User: The target is phosphohistidine phosphatase from Bifidobacteriaceae: MASPMKKLMKKAHHSKYVLLLMRHAKAEAPEMGDDWGRGLTDKGLKQAKIMAKGLESLKLVPDYIVCSSANRTEQTLKRMLKRFGDAPVVESRKSLYDGGMQSVMDELQAVRGDVHTTMIVGHEPTMSMAAQWLSSPDSDPDVLGAMRLGLANASIVVLASDRPFATCGLRGATALAILTPKSFA

The starting minibinder is: MDRRRSFVSDEDFYRFIQENRDPFILIFERFSDGEFLDEFRRLLRDRSIDPREFRRRFEDIERRLQRRQ

Predicted structure:
């Protein structure tokens, strides 16, 4: 494991709580009609596999996963679960498809206190906006700068906190990294 | 009592978006056509808008953008 990844893993596991905000992997073009039913491309399936293997290597397999009910987010998660097995508790939410940043915050409020690592699989621009809401300005400036540009397909923002994300509030978490498929190449 | 579960007040939401205008403009530019970006810029420039209404309109734009991704 490369030195930056070992540092990330150590920082994440020294924190009481970790939140993973993930944009779904590459989907078919939006002009194909039914948006809710759009699926992943072959490239998207490969991206999801890479990210699941990467999270496993960092020992960041989530304890709890909340996923938008759109097909592209469900397929992203389904591919990742092939790697994670049945260890995560998984919930699907139409509200993460229909809503925005408030829906993310509502889900964080519902996370049980005994959960260390939560993952939310959702959409842009909502994932990068939620990340910006939660991130302390004392976070790594390169990570902060990258999230302000929006997330690429299959990217994961890694946030950490010593307070539950339900009560963390505006700018209360530390942004540790943005992981992409290239992070694990 | 149950509204405290949200913890994001309309006023804090409004201030957050307005204080971070440039990143959000870049994100909307990246992920929208000109119509959504123009609509967002008009929303940001409405200095008389009530924070609750600002949030409602912002969240509507955000939702429509999600369906393009």
């Amino acid at each position: 494991m490369a030195s930056p990844m070992k540092k990330l893993m150590k920082k994440a596991h020294h924190s009481k709580y970790v939140l993973l905000l993930m944009r779904h992997a590459k989907a078919e073009a939006p002009e194909m009609g039914d948006d809710w039913g759009r699926g992943l491309t072959d490239k998207g399936l490969k991206q999801a596999k890479i990210m699941a293997k990467g999270l496993e290597s960092l020992k960041l397999v989530p304890d709890y996963i909340v996923c938008s009910s759109a097909n592209r987010t469900e397929q992203t998660l389904k591919r990742m679960l092939k790697r994670f097995g049945d260890a995560p508790v998984v919930e699907s939410r139409k509200s993460l498809y229909d809503g925005g940043m408030q829906s993310v915050m509502d889900e964080l409020q519902a996370v049980r206190g005994d959960v260390h690592t939560t993952m939310i699989v959702g959409h842009e621009p909502t994932m990068s906006m939620a990340a910006q809401w939660l991130s302390s300005p004392d976070s790594d400036p390169d990570v902060l700068g990258a999230m302000r540009l929006g997330l690429a397909n299959a990217s994961i923002v890694v946030l950490a906190s010593d307070r539950p994300f339900a009560t963390c509030g505006l700018r209360g978490a530390t942004a540790l990294a943005i992981l992409t498929p290239k992070s694990f190449a | 009592m149950d509204r405290r579960r949200s913890f994001v007040s309309d006023e804090d939401f409004y201030r957050f978006i307005q204080e971070n205008r440039d990143p959000f403009i870049l994100i909307f530019e990246r992920f929208s056509d000109g119509e959504f970006l123009d609509e967002f810029r008009r929303l940001l420039r409405d200095r008389s808008i009530d924070p609750r209404e600002f949030r409602r309109r912002f969240e509507d734009i955000e939702r429509r953008l999600q369906r393009r991704q």

Advisor: Every structure and effect described here is a computer prediction, not a measurement.

User: Does binding improve with leucine in place of Phe24 and serine in place of Phe28?

Advisor: No, predicted binding declines sharply from the starting design, which remains our template, the best so far. In the binder's first helix, Phe24 lies against target Met129 and Gln132, while leucine keeps only Met129. Neither residue at 28 makes steady target contact. Removing two rings may loosen hydrophobic packing, but neither mutation can be blamed alone.

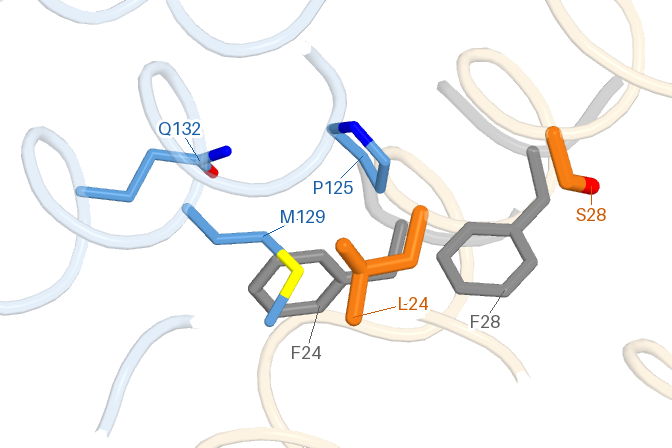
Leucine and serine in place of Phe24 and Phe28 near target Pro125, Met129 and Gln132, with old side chains gray, new ones orange and target residues blue. Here and below, any dashes link polar atoms that lie close in one sampled model; only those that persist from model to model count as bonds in the text.

User: What's the verdict on leucine in place of Arg67?

Advisor: Unfavorable: weaker predicted binding. In the third helix, arginine touches target Asp35 and forms a salt bridge with Asp98. Leucine trades these for packing on target Tyr97. This acidic patch probably prefers a positive charge.

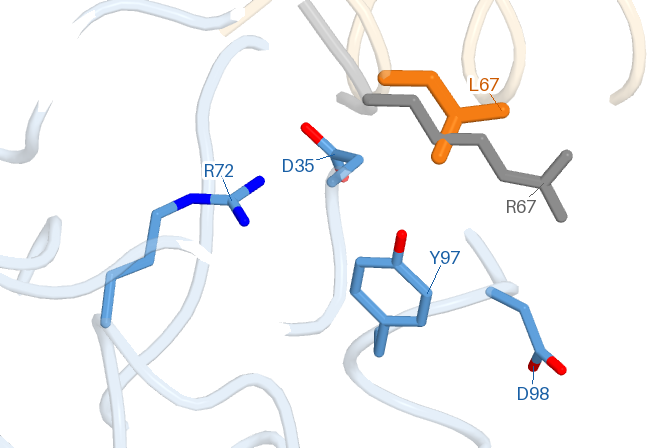
Leucine in place of Arg67, with target Asp35, Arg72, Tyr97 and Asp98.

User: How does binding shift with asparagine in place of Asp12?

Advisor: It isn't predicted to shift, so the template stays. Both side chains only graze target Trp133 from the first helix, suggesting that the charge matters little here.

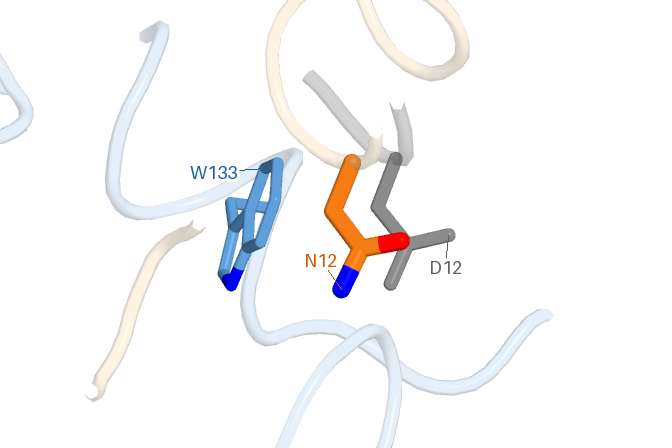
Asparagine in place of Asp12, with target Trp133.

User: Does asparagine in place of Phe24 improve binding?

Advisor: No, modelled binding declines. Asparagine hardly reaches target Met129 and Gln132, where the ring packed. A small polar group is probably a poor partner for methionine's greasy side chain.

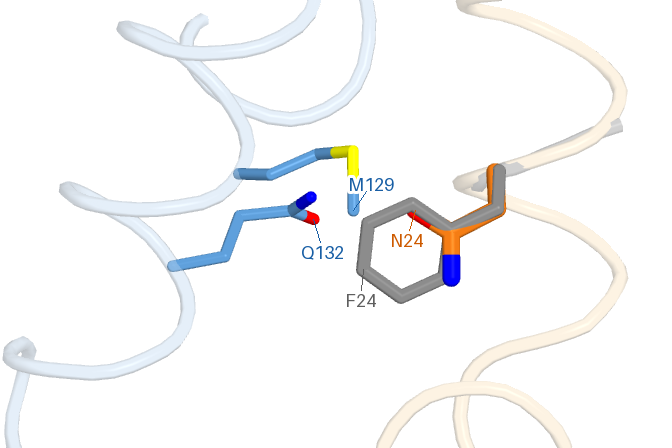
Asparagine in place of Phe24, with target Met129 and Gln132.

User: What's the verdict on leucine in place of Ile17 and glycine in place of Arg55?

Advisor: Indifferent: no real predicted change, so neither is kept. The first helix loses Ile17's faint contact with target Met129, and the third loses Arg55's hydrogen bond to target Gln102. Binder Glu59 gains a bond to the backbone of target Gly100, which may compensate.

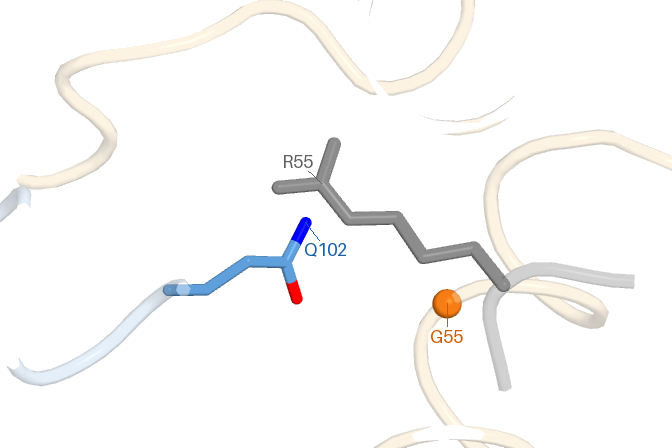
Glycine in place of Arg55, with target Gln102.

User: Does binding shift with histidine in place of Ser6?

Advisor: It stays level in the prediction, and the template stands. Histidine preserves this loop position's hydrogen bond to target Gln102 and adds packing there, to no evident benefit.

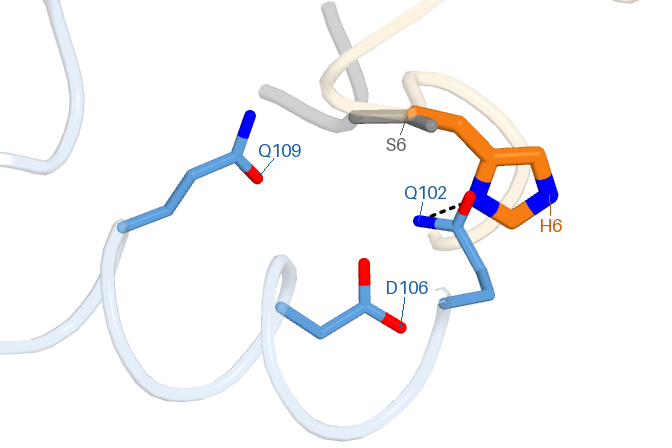
Histidine in place of Ser6, with target Gln102, Asp106 and Gln109.

User: Is binding better with aspartate in place of Phe13 and tryptophan in place of Phe16?

Advisor: No, it is predicted to fall steeply. Both sit in the first helix. Tryptophan keeps Phe16's contacts with target Gln132, Trp133 and Leu170 and adds Arg171. Aspartate gives up target Met101 and lies against Trp133. A charge on this hydrophobic surface may be costly, though the bulkier tryptophan could also be responsible.

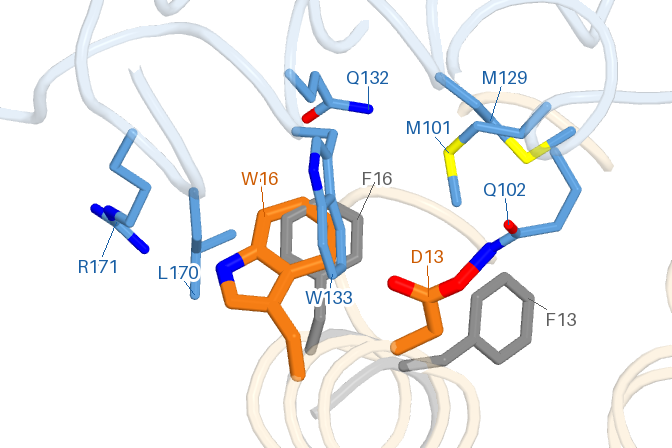
Aspartate and tryptophan in place of Phe13 and Phe16, with target residues including Met101, Gln132, Trp133 and Leu170.

User: What's the verdict on lysine in place of Glu59 and proline in place of Arg63?

Advisor: Unfavorable: much weaker predicted binding, with no reliable placement on the target. In the template, Glu59 skims target Gln102 and Arg63 rests on target Asp98. Proline may disrupt the third helix, but its effect can't be separated from the charge reversal at 59.

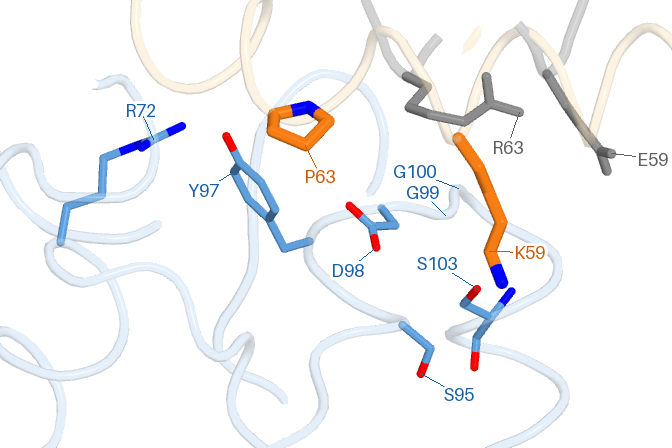
Lysine and proline in place of Glu59 and Arg63, laid onto the template's pose near target Tyr97, Asp98, Gly99 and Gly100.

User: How does binding shift with tyrosine in place of Phe13?

Advisor: No shift is predicted, so phenylalanine stays. Either ring sits against target Met101, and the added hydroxyl seems merely tolerated.

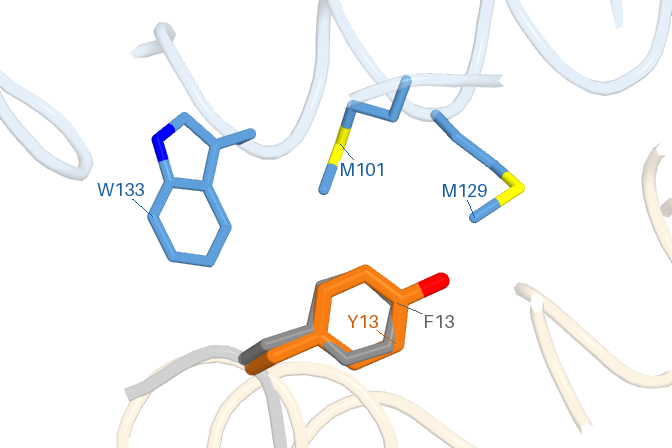
Tyrosine in place of Phe13, with target Met101, Met129 and Trp133.

User: Does binding improve with alanine in place of Asp12 and leucine in place of Phe13?

Advisor: Yes, predicted binding improves, and this design becomes the template. Alanine brushes target Trp133 as aspartate did, while leucine only lightly touches it and Met101, where the ring packed. Farther away, binder Arg67 gains a hydrogen bond and packing with target Tyr97. The local contacts don't explain the gain, and neither mutation can take sole credit.

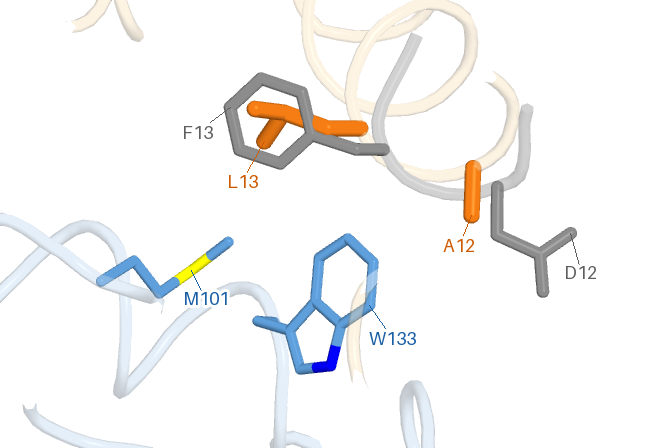
Alanine and leucine in place of Asp12 and Phe13, with target Met101 and Trp133.

User: What's the verdict on histidine in place of Gln69?

Advisor: Unfavorable: far weaker predicted binding. At the binder's tip, glutamine hydrogen-bonds to target Arg23 and, through its backbone, to His24 and Arg38. Histidine retains only the His24 bond, and binder Arg67 loses its bond to target Tyr97. The rigid ring may fit this polar site poorly.

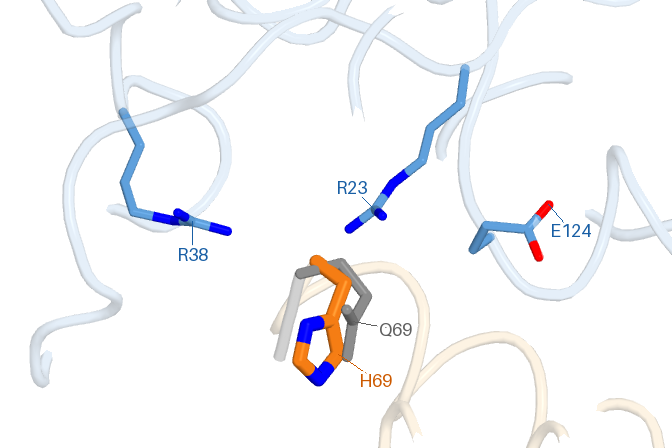
Histidine in place of Gln69, with target Arg23, Arg38 and Glu124.

User: How does binding shift with valine in place of Ile17 and tyrosine in place of Phe31?

Advisor: It shifts downward in the prediction. Valine loses the slight touch on target Met129. Phe31, also in the first helix, packs against target Glu124 and Gly150. Tyrosine leaves Gly150 but hydrogen-bonds to Glu124 and the backbone of target Leu151, while binder Gln69 loses its bond to target Arg23. The new bonds may not repay the cost of stripping water from the hydroxyl, though valine could contribute.

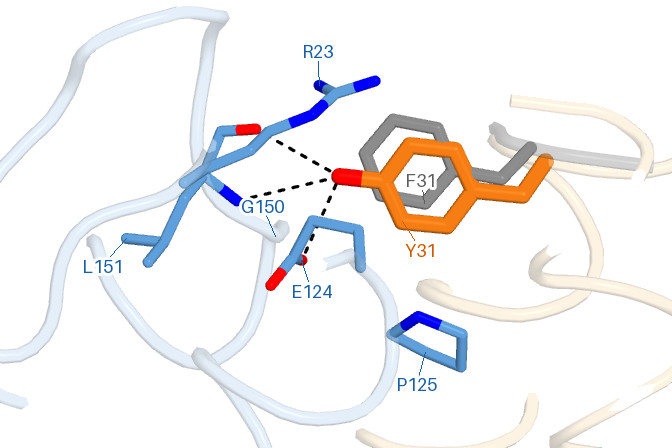
Tyrosine in place of Phe31, with target Arg23, Glu124, Pro125, Gly150 and Leu151.

User: Does serine in place of Pro23 improve binding?

Advisor: Yes, predicted binding improves, making this the new template. Proline simply packs against target Arg148. Serine keeps that contact and adds hydrogen bonds to Arg148's backbone and target Gln132. These polar partners plausibly suit a small hydroxyl, and removing proline may also relax the first helix.

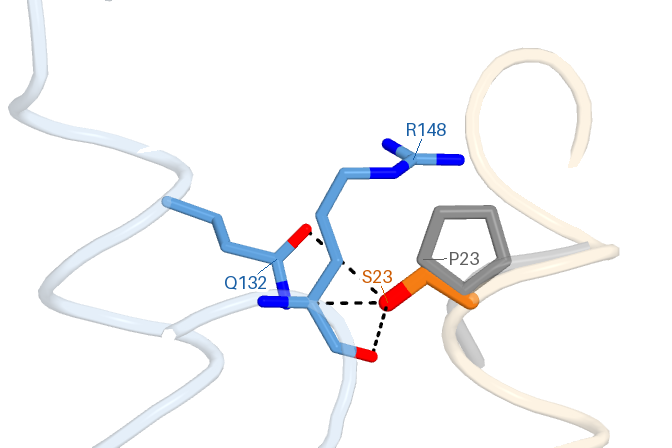
Serine in place of Pro23, with target Gln132 and Arg148.

User: What's the verdict on valine in place of Ile17 and alanine in place of Asn20?

Advisor: Indifferent: computed binding holds steady, so the template stays. Valine grazes target Met129 as isoleucine does. Alanine loses asparagine's hydrogen bond from the first helix to target Arg148, which seems dispensable. Valine's tolerance here hints that tyrosine at 31 caused the earlier decline.

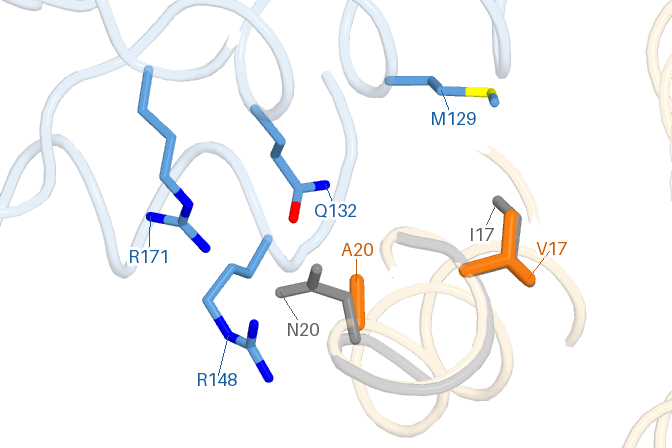
Valine and alanine in place of Ile17 and Asn20, with target Met129, Gln132, Arg148 and Arg171.

User: How does binding shift with phenylalanine in place of Val8 and valine in place of Ile25?

Advisor: The predicted shift is downward. In the opening loop, Val8 nestles against target Met101, Gln102 and Trp133, with a backbone hydrogen bond to Gln102. Phenylalanine reaches target Met105 but loses Met101 and that bond. Binder Asn20 and Ser23 also lose their bonds to target Arg148. The ring may be too bulky, although position 25, without steady target contact, could matter through the fold.

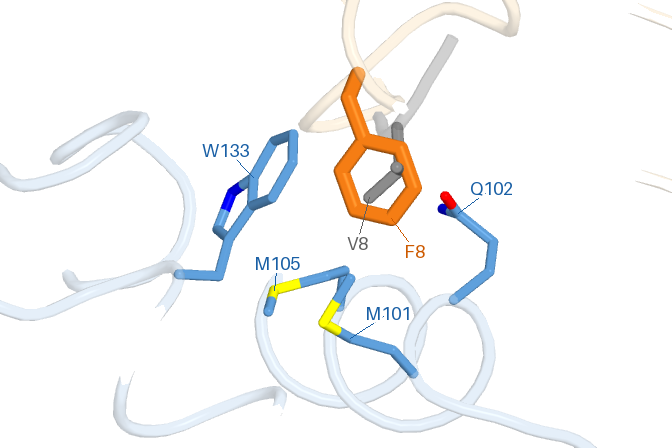
Phenylalanine in place of Val8, with target Met101, Gln102, Met105 and Trp133.

User: Is binding better with valine in place of Leu65 and asparagine in place of Gln69?

Advisor: No, predicted binding is on a par, and neither is kept. Valine maintains the third helix's contact with target Pro125. Asparagine loses target Arg23 and Arg38, but its backbone bonds to target His24, Arg72 and His123. Losing the Arg23 bond therefore seems insufficient to explain histidine's earlier decline.

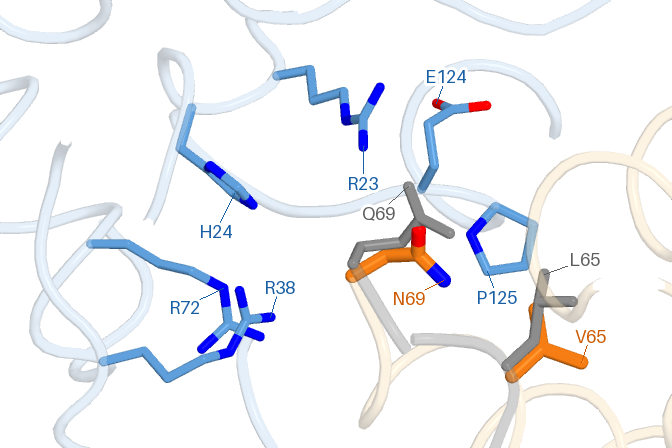
Valine and asparagine in place of Leu65 and Gln69, with target Arg23, His24, Arg38, Arg72, Glu124 and Pro125.

User: Which design is best overall?

Advisor: The one carrying Ala12, Leu13 and Ser23, predicted to bind far better than the start: MDRRRSFVSDEALYRFIQENRDSFILIFERFSDGEFLDEFRRLLRDRSIDPREFRRRFEDIERRLQRRQ

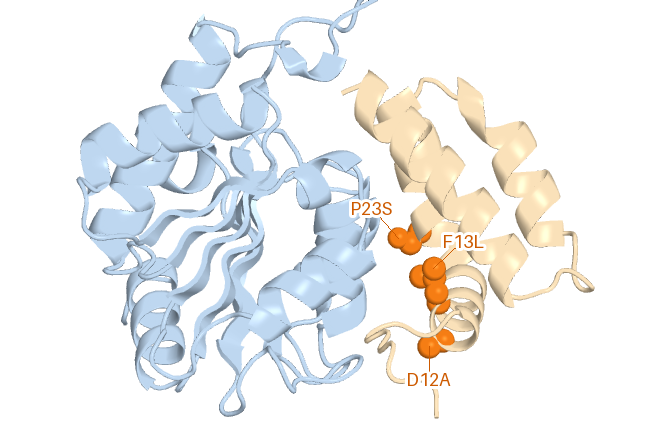
The final complex, with the target pale blue, the binder pale orange and side chains differing from the start as orange spheres.

User: What does this target want from a binder?

Advisor: The predictions favor hydrophobic cover in two places: binder Val8 and Phe16 against target Met101 and Trp133, and binder Phe24, Phe28, Phe58 and Leu65 over target Met129 and Pro125. Binder Ile27 and Phe31 extend that packing to target Gly150. Alanine at 12 and leucine at 13 are favored as a pair.

Among polar contacts, they favor serine at 23 for target Gln132 and Arg148, arginine at 67 for target Asp98, and an amide at 69. Binder Arg30, Glu62 and Gln66 also supply hydrogen bonds, though no design tests their replacement.

They disfavor asparagine at 24, leucine at 67 and histidine at 69. Judging less certainly from paired mutations, they also argue against shrinking the rings at 24 and 28, bulk at 8, aspartate at 13, tyrosine at 31 and proline within the third helix.